Student: What are we starting from, and how does it sit on the target?

The target is the toxin subunit of a toxin-antitoxin system from Ignavibacteriota: MSLTKEKILEELRNRKDILINEYDVKSISLAGSYATNKNNENSDIDFIVEFNKASYDSLFNLKNFLENLFTKRVDIIRLRPSIKKRSLDLIKKDMINV

The starting design is a 63-residue minibinder: MSEAEEFVEEFRRHAGRGRVSDDKLRTVLKMARQMEGFNEAIIRRISRVANNPKAFELLRELQ

Predicted starting complex, target first:
Amino acid sequence: MSLTKEKILEELRNRKDILINEYDVKSISLAGSYATNKNNENSDIDFIVEFNKASYDSLFNLKNFLENLFTKRVDIIRLRPSIKKRSLDLIKKDMINV
Amino acid sequence: MSEAEEFVEEFRRHAGRGRVSDDKLRTVLKMARQMEGFNEAIIRRISRVANNPKAFELLRELQ
């Protein structure tokens, strides 16, 4: 399987309305080895996600949706509202927004 | 009720009657630890809901 950063970003862009409307996503960014082109066939796809309301359903349903979409294990890293703005800016430096 | 308490209650409603697998428990723990109010009592509740005693062990492995 030759899943790439560019393909992941394209698929997310194509599904942005679904992510917002059905999965309660406020923002989603690609992170980790796929974002830095250091992935291999065993790499999990890491996403940093801000939800309007994080819950068991929103987290688990999104994880399942993305795993089915990419046929890869997915790790959801939640951005919490309490994150200081400065810390958020540093985190965003190493991730790719969709 | 804290975010973590609401999360565990929601997990309880989705859990079946059987033992939750180690893989699913690991996923649940990864998600729960990102909720406000996550603590040792929450970990114990998750283990009881999952009918799986490995919650602390799996958390240590997640480091």

Tutor: Every structure and effect we discuss is a model's prediction, unverified by experiment. The binder's first helix gathers Phe7, Glu10, Phe11 and His14 around the target's Tyr56, while Glu3 forms a salt bridge with the target's Arg78. Its second helix lays Lys24, Thr27 and Met31 against a target helix carrying Leu59, Phe60 and Lys63, and reaches the target's strand residues through Lys30 and Gln34. Met35 follows in a loop. Throughout, the binder residues we name are numbered below 40 and the target's above 50.

Student: Does the Glu36Tyr variant outperform the starting design in binding?

Tutor: No, it is predicted to underperform. Glu36, in the binder's loop, only grazes the target's Arg80, and with tyrosine the model finds no reliable pose. Losing a negative charge near an arginine may matter, but so faint a contact explains little.

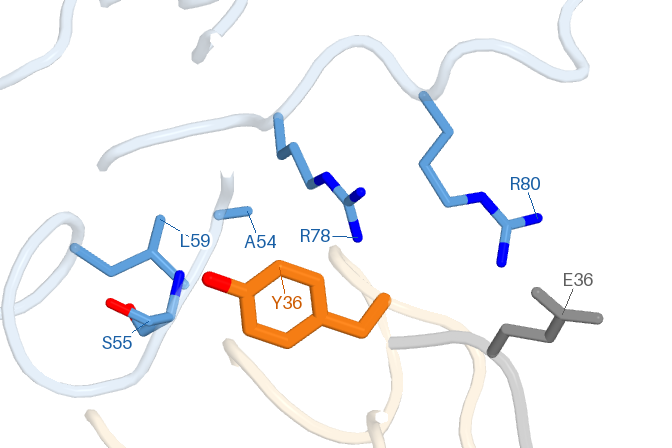
Glu36Tyr is overlaid on the earlier pose near Arg78 and Arg80, with the old side chain gray, the new one orange and target residues blue. The close-ups each come from a single predicted structure, whose polar contacts are dashed; the text goes by what most predictions agree on, which may be fewer bonds.

Student: Is binding stronger or weaker with Met35Ser?

Tutor: Weaker, by prediction. Met35 rests against the target's Ala54, Ser55 and Leu59. Serine is short and polar, so it probably leaves that surface uncovered, and the placement of the binder becomes uncertain.

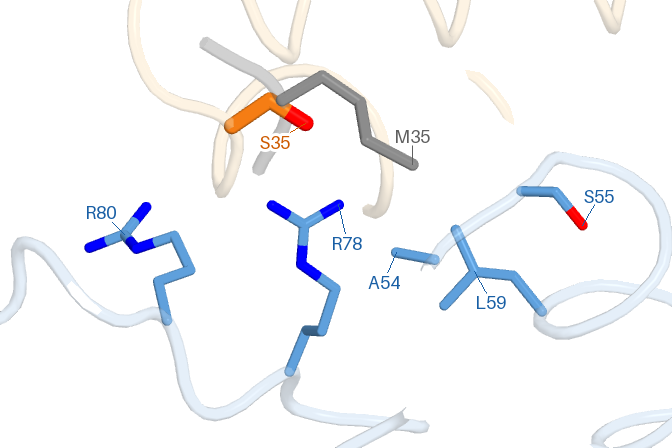
Met35Ser is shown with the target's Ala54, Ser55 and Leu59.

Student: Is binding preserved, improved or reduced following Met35Thr?

Tutor: Reduced, in the model, again without a dependable pose. Threonine has one more methyl group than serine, but presumably still lacks methionine's reach toward Leu59.

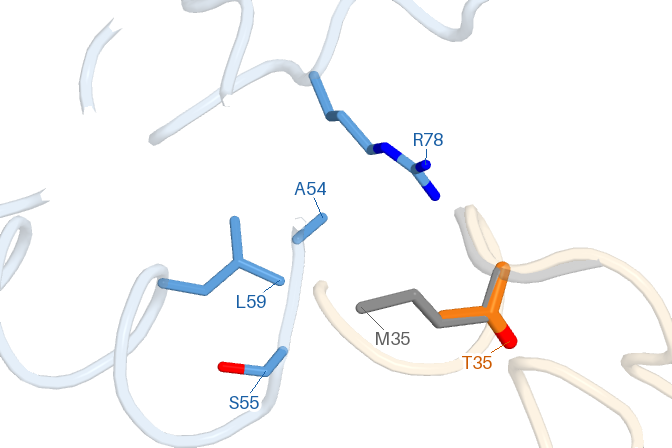
Met35Thr is overlaid on the earlier pose beside the target's Ala54, Ser55 and Leu59.

Student: Should I expect Phe7Met to boost binding?

Tutor: No, expect a decline. Phe7, on the first helix, leans on the target's Tyr56. Methionine keeps the hydrophobic character, yet no convincing complex emerges, which suggests that the broad, rigid phenyl ring matters.

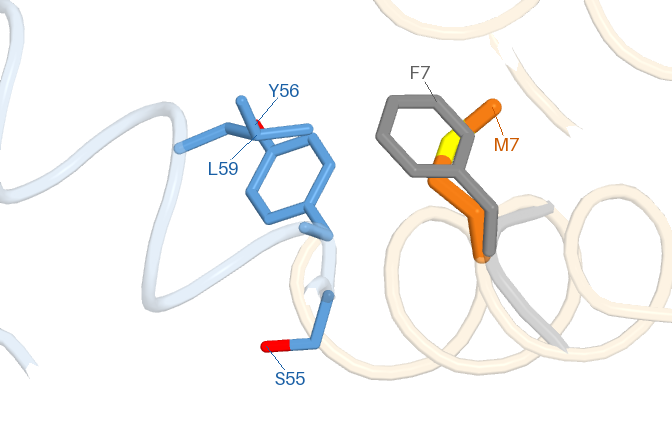
Phe7Met is overlaid on the earlier pose beside the target's Tyr56.

Student: Does Met35Glu make the binder stick better?

Tutor: No, predicted binding gets worse, and the pose is unresolved. Glutamate is nearly as long as methionine, but its charge would be costly to bury against Ala54 and Leu59. Length alone seems insufficient.

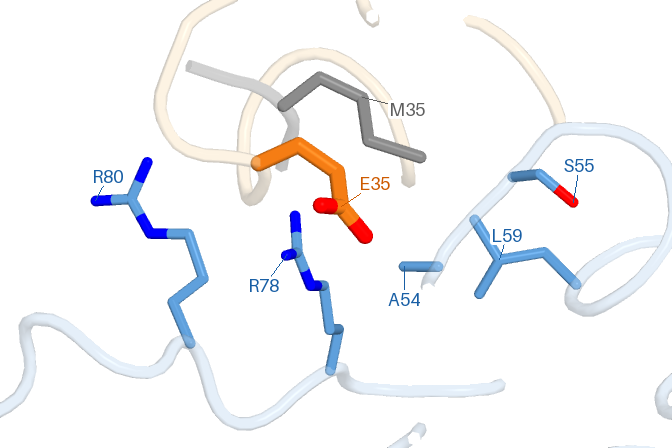
Met35Glu is overlaid on the earlier pose near the target's Ala54, Leu59 and Arg78.

Student: How would you summarise the consequence of Gln34Asp?

Tutor: Reduced binding is predicted. Gln34, at the end of the second helix, hydrogen bonds to the target's backbone at Ile76 and Arg78, and also lies against Arg78. Aspartate is shorter and has no side-chain amide to donate a hydrogen bond, which may be why the variant has no clear pose.

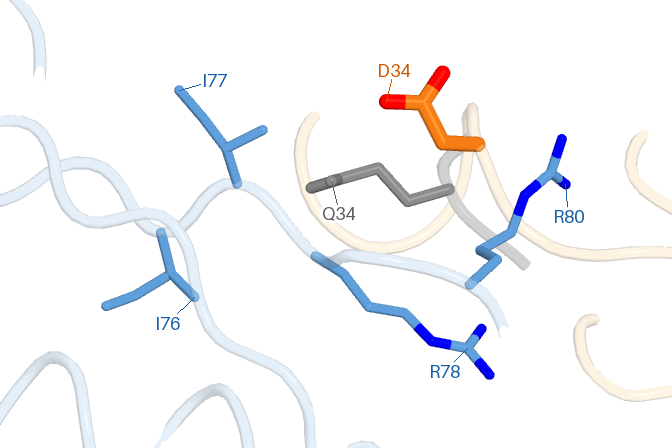
Gln34Asp is overlaid on the earlier pose beside the target's Ile76, Ile77 and Arg78.

Student: Is it correct that Met31Lys outperforms the running best?

Tutor: No, the model has it underperforming and cannot place it with confidence. Met31 nestles against the target's Leu59, Phe60 and Lys63. Lysine would bring a positive charge into a largely hydrophobic patch, beside another lysine.

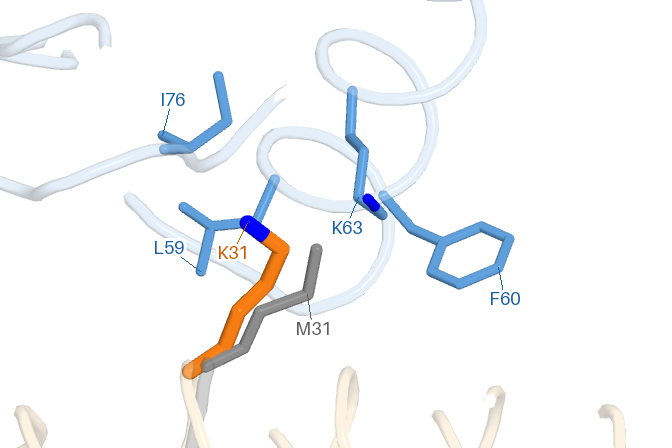
Met31Lys is overlaid on the earlier pose beside the target's Leu59, Phe60 and Lys63.

Student: Which word fits binding with Met35Ala, stronger or weaker?

Tutor: Weaker is the prediction, with no settled pose. Alanine is nonpolar, but a lone methyl can hardly cover Ala54, Ser55 and Leu59 as methionine does, so size probably counts too. The starting design is still the running best.

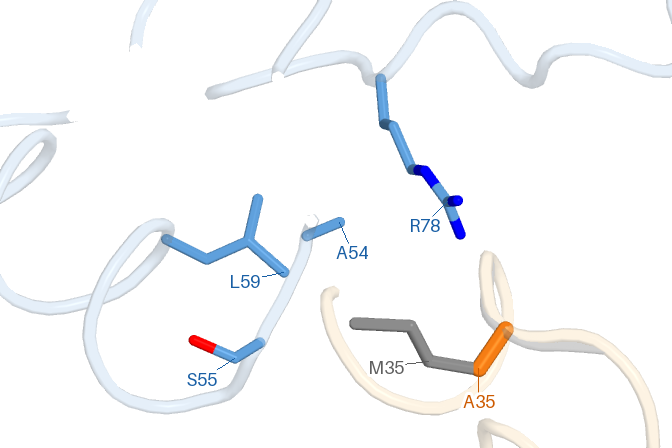
Met35Ala is overlaid on the earlier pose beside the target's Ala54, Ser55 and Leu59.

Student: Does Met35Phe preserve, improve or reduce binding?

Tutor: It greatly improves predicted binding. Phenylalanine keeps the contacts with Ala54, Ser55 and Leu59 and also reaches the target's Arg78. A large, flat ring plausibly fills this spot better, and aromatic faces pair well with arginine. Elsewhere, the binder's Asp23 gains a salt bridge with the target's Arg73. This variant becomes the running best, and we carry Phe35 forward.

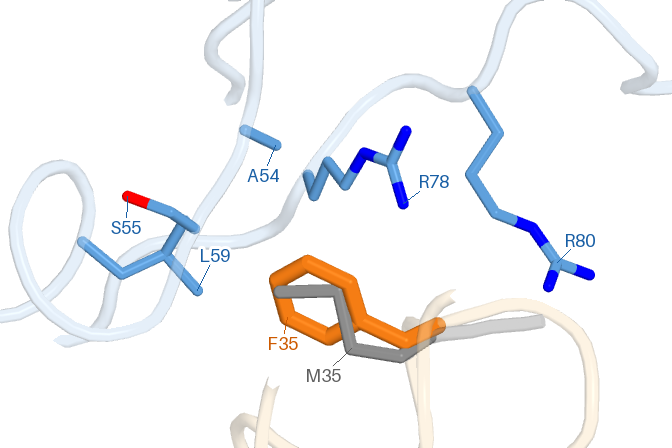
Met35Phe is shown with the target's Ala54, Ser55, Leu59 and Arg78.

Student: Should I expect a boost from Phe35Ile?

Tutor: No, expect a steep decline, and the pose is no longer trustworthy. Isoleucine is hydrophobic, but it branches close to the backbone and probably cannot span from Leu59 to Arg78 as the ring does.

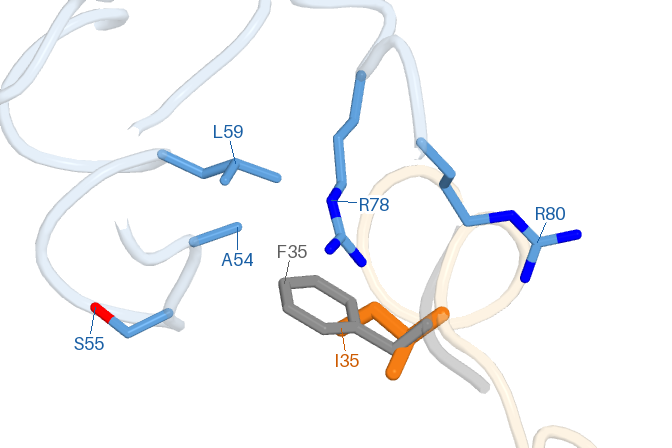
Phe35Ile is overlaid on the earlier pose near the target's Ala54, Leu59 and Arg78.

Student: Does His14Phe help the binder hold the target?

Tutor: No, it makes modelled binding far worse. His14, on the first helix, touches the target's Tyr56 and hydrogen bonds to Asp57. Phenylalanine is larger and cannot make that bond. Either difference could contribute, as there is no firm pose to inspect.

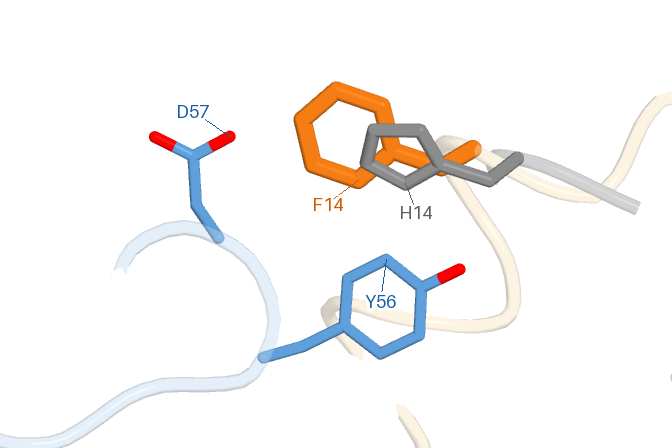
His14Phe is shown with the target's Tyr56 and Asp57.

Student: Can you sum up what Met31Ile does to binding?

Tutor: Predicted binding is sharply reduced. Methionine's flexible chain meets Leu59, Phe60 and Lys63, whereas the isoleucine variant has no credible placement. Isoleucine carries its bulk near the backbone and may not extend far enough into the patch.

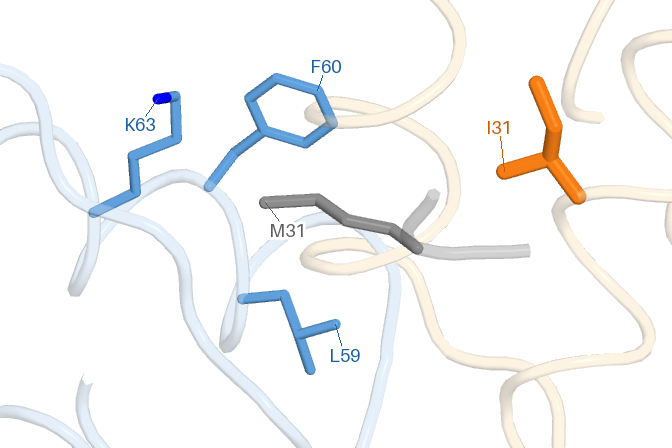
Met31Ile is overlaid on the earlier pose beside the target's Leu59, Phe60 and Lys63.

Student: Would I be correct that Val28Met outperforms the running best?

Tutor: No, it is predicted to fall far behind. In the running best, Val28 on the second helix touches the target's Phe60. Methionine keeps that contact and adds Tyr56, but the binder's Thr27 loses touch with Phe60. The longer chain may disturb a snug fit, though the contacts hardly account for so large a drop.

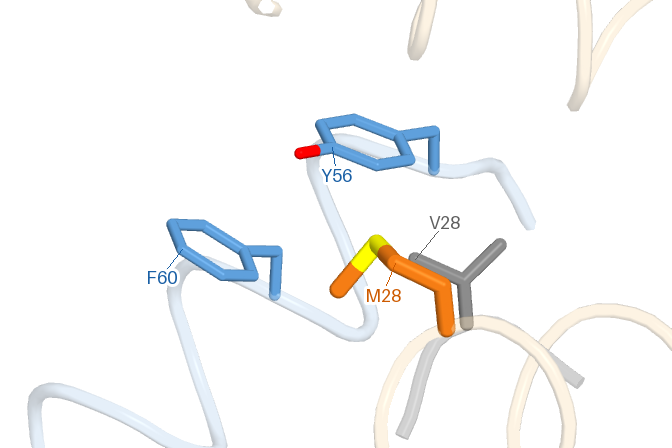
Val28Met is shown with the target's Tyr56 and Phe60.

Student: Does Lys30Ser give stronger or weaker binding?

Tutor: Neither; predicted binding is about equal. Lys30 forms a salt bridge with the target's Asp75, while serine makes no lasting contact, and the binder's Gln34 gains a backbone hydrogen bond to the target's Arg80. Either the bridge is worth little, as is common for exposed ones, or the new bond compensates. The running best keeps Lys30.

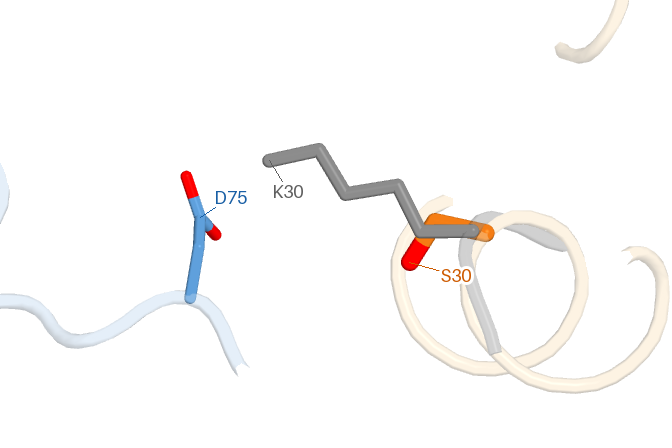
Lys30Ser is shown with the target's Asp75.

Student: After Thr27Val, is binding preserved, improved or reduced?

Tutor: Greatly reduced, according to the model, which gives no reliable pose. Thr27 sits against the target's Phe60 and Lys63. Valine has nearly the same shape, with a methyl replacing the hydroxyl, so polarity may matter here. Thr27 shows no hydrogen bond to the target, however, and the cause remains unclear.

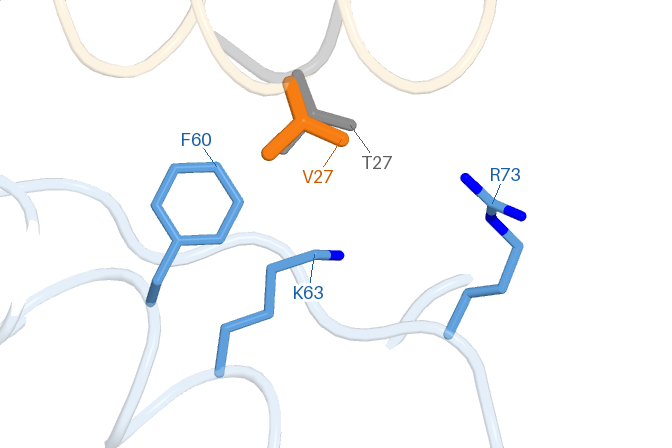
Thr27Val is overlaid on the earlier pose near the target's Phe60, Lys63 and Arg73.

Student: Is Glu36Met likely to boost binding?

Tutor: No, a large decline is expected, with the pose in doubt. In the running best, Glu36 hydrogen bonds to the target's Ser82, a role methionine would fill poorly. Taken with the tyrosine variant, this suggests that the loop position prefers a carboxylate to a bulky, uncharged group.

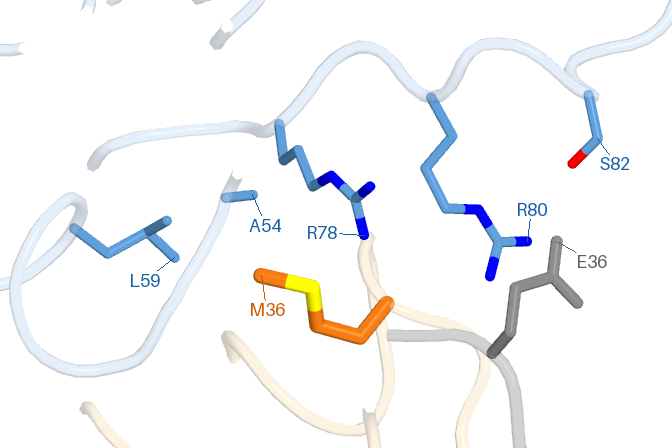
Glu36Met is overlaid on the earlier pose near the target's Arg78, Arg80 and Ser82.

Student: Does the binder stick better with Phe7His?

Tutor: No, its predicted binding is much worse. The binder adopts a different pose, in which His7 only brushes the target's Ile77, where Phe7 lay on Tyr56. Methionine offers hydrophobicity without a ring, and histidine a ring with more polarity, so this position appears to need something both aromatic and nonpolar.

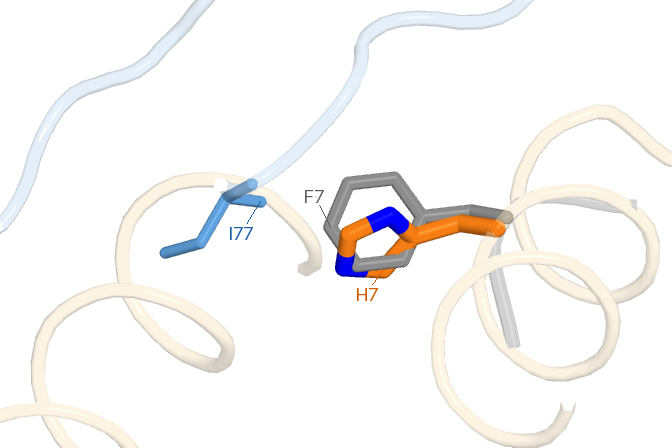
Phe7His is shown near the target's Ile77, with the old binder laid onto the new pose.

Student: In brief, what is the binding consequence of His14Tyr?

Tutor: A large predicted reduction. Tyrosine keeps both the Tyr56 contact and a hydrogen bond to Asp57, and also presses against Asp57. The binder's Gln34 gains a backbone bond to Arg80, while Val28 loses Phe60. A hydrogen bond to Asp57 is evidently not enough. Since phenylalanine also fares badly, the likelier problem is that a six-membered ring is too large here.

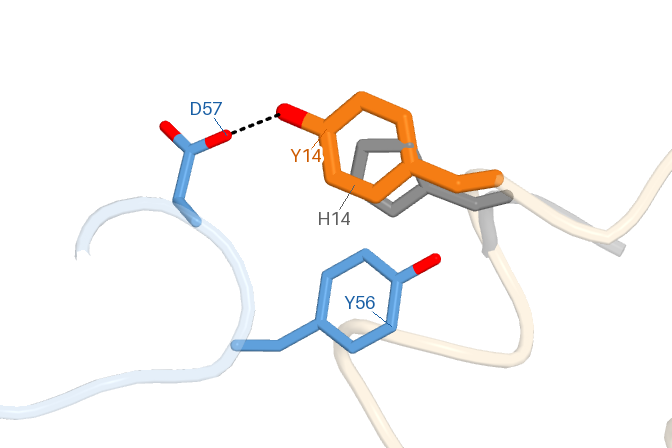
His14Tyr is shown with the target's Tyr56 and Asp57.

Student: Is it correct to say that Met31Phe outperforms the running best?

Tutor: Yes, it is predicted to outperform it. Phenylalanine retains methionine's contacts with Leu59, Phe60 and Lys63 and adds the target's Ile76. The ring seems to bridge the target's helix and strand, without lysine's charge or isoleucine's early branching. This variant becomes the running best.

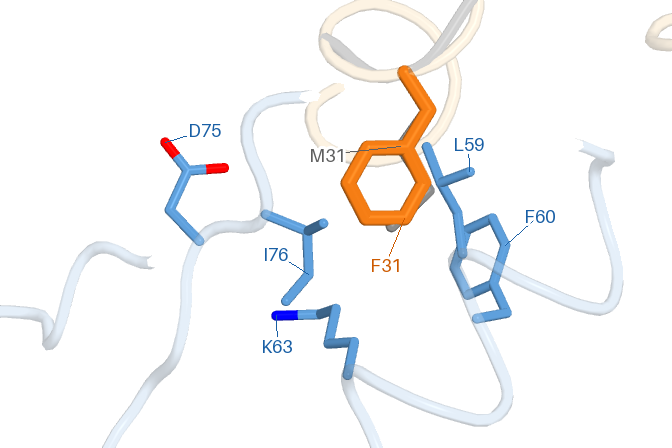
Met31Phe is shown with the target's Leu59, Phe60, Lys63 and Ile76.

Student: Which design is best overall?

Tutor: The Met31Phe/Met35Phe variant. Its predicted binding is far better than that of the starting design, and its interface is modelled with confidence.

Its sequence is: MSEAEEFVEEFRRHAGRGRVSDDKLRTVLKFARQFEGFNEAIIRRISRVANNPKAFELLRELQ

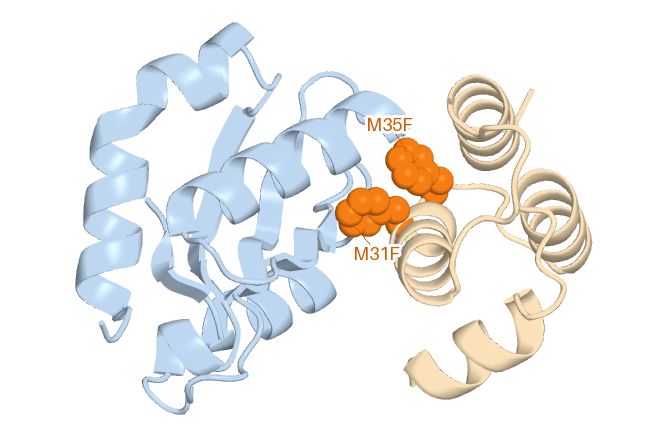
The final complex has the target in pale blue, the binder in pale orange and the mutated side chains, Phe31 and Phe35, as orange spheres.

Student: So what does this target want from a binder?

Tutor: The predictions favor large, nonpolar aromatic side chains at three binder positions: Phe7 on the target's Tyr56, Phe31 across Leu59, Phe60, Lys63 and Ile76, and Phe35 between Ala54, Ser55, Leu59 and Arg78. Methionine is the next best option seen at 31 and 35. Isoleucine and the charged residues tried are disfavored at both, as are small side chains at 35.

Around that core, the predictions favor keeping His14 beside Asp57, Thr27 and Val28 against Phe60, Gln34 bonded to the target's backbone, and Glu36 in the loop. Glu10 and Phe11 also flank Tyr56, and Glu3 and Asp23 pair with target arginines, but no mutation tests them. The Lys30 salt bridge looks dispensable. Avoid adding bulk or hydrophobicity indiscriminately: at 14, 27, 28 and 36 it lowers predicted binding, even where a variant gains a contact.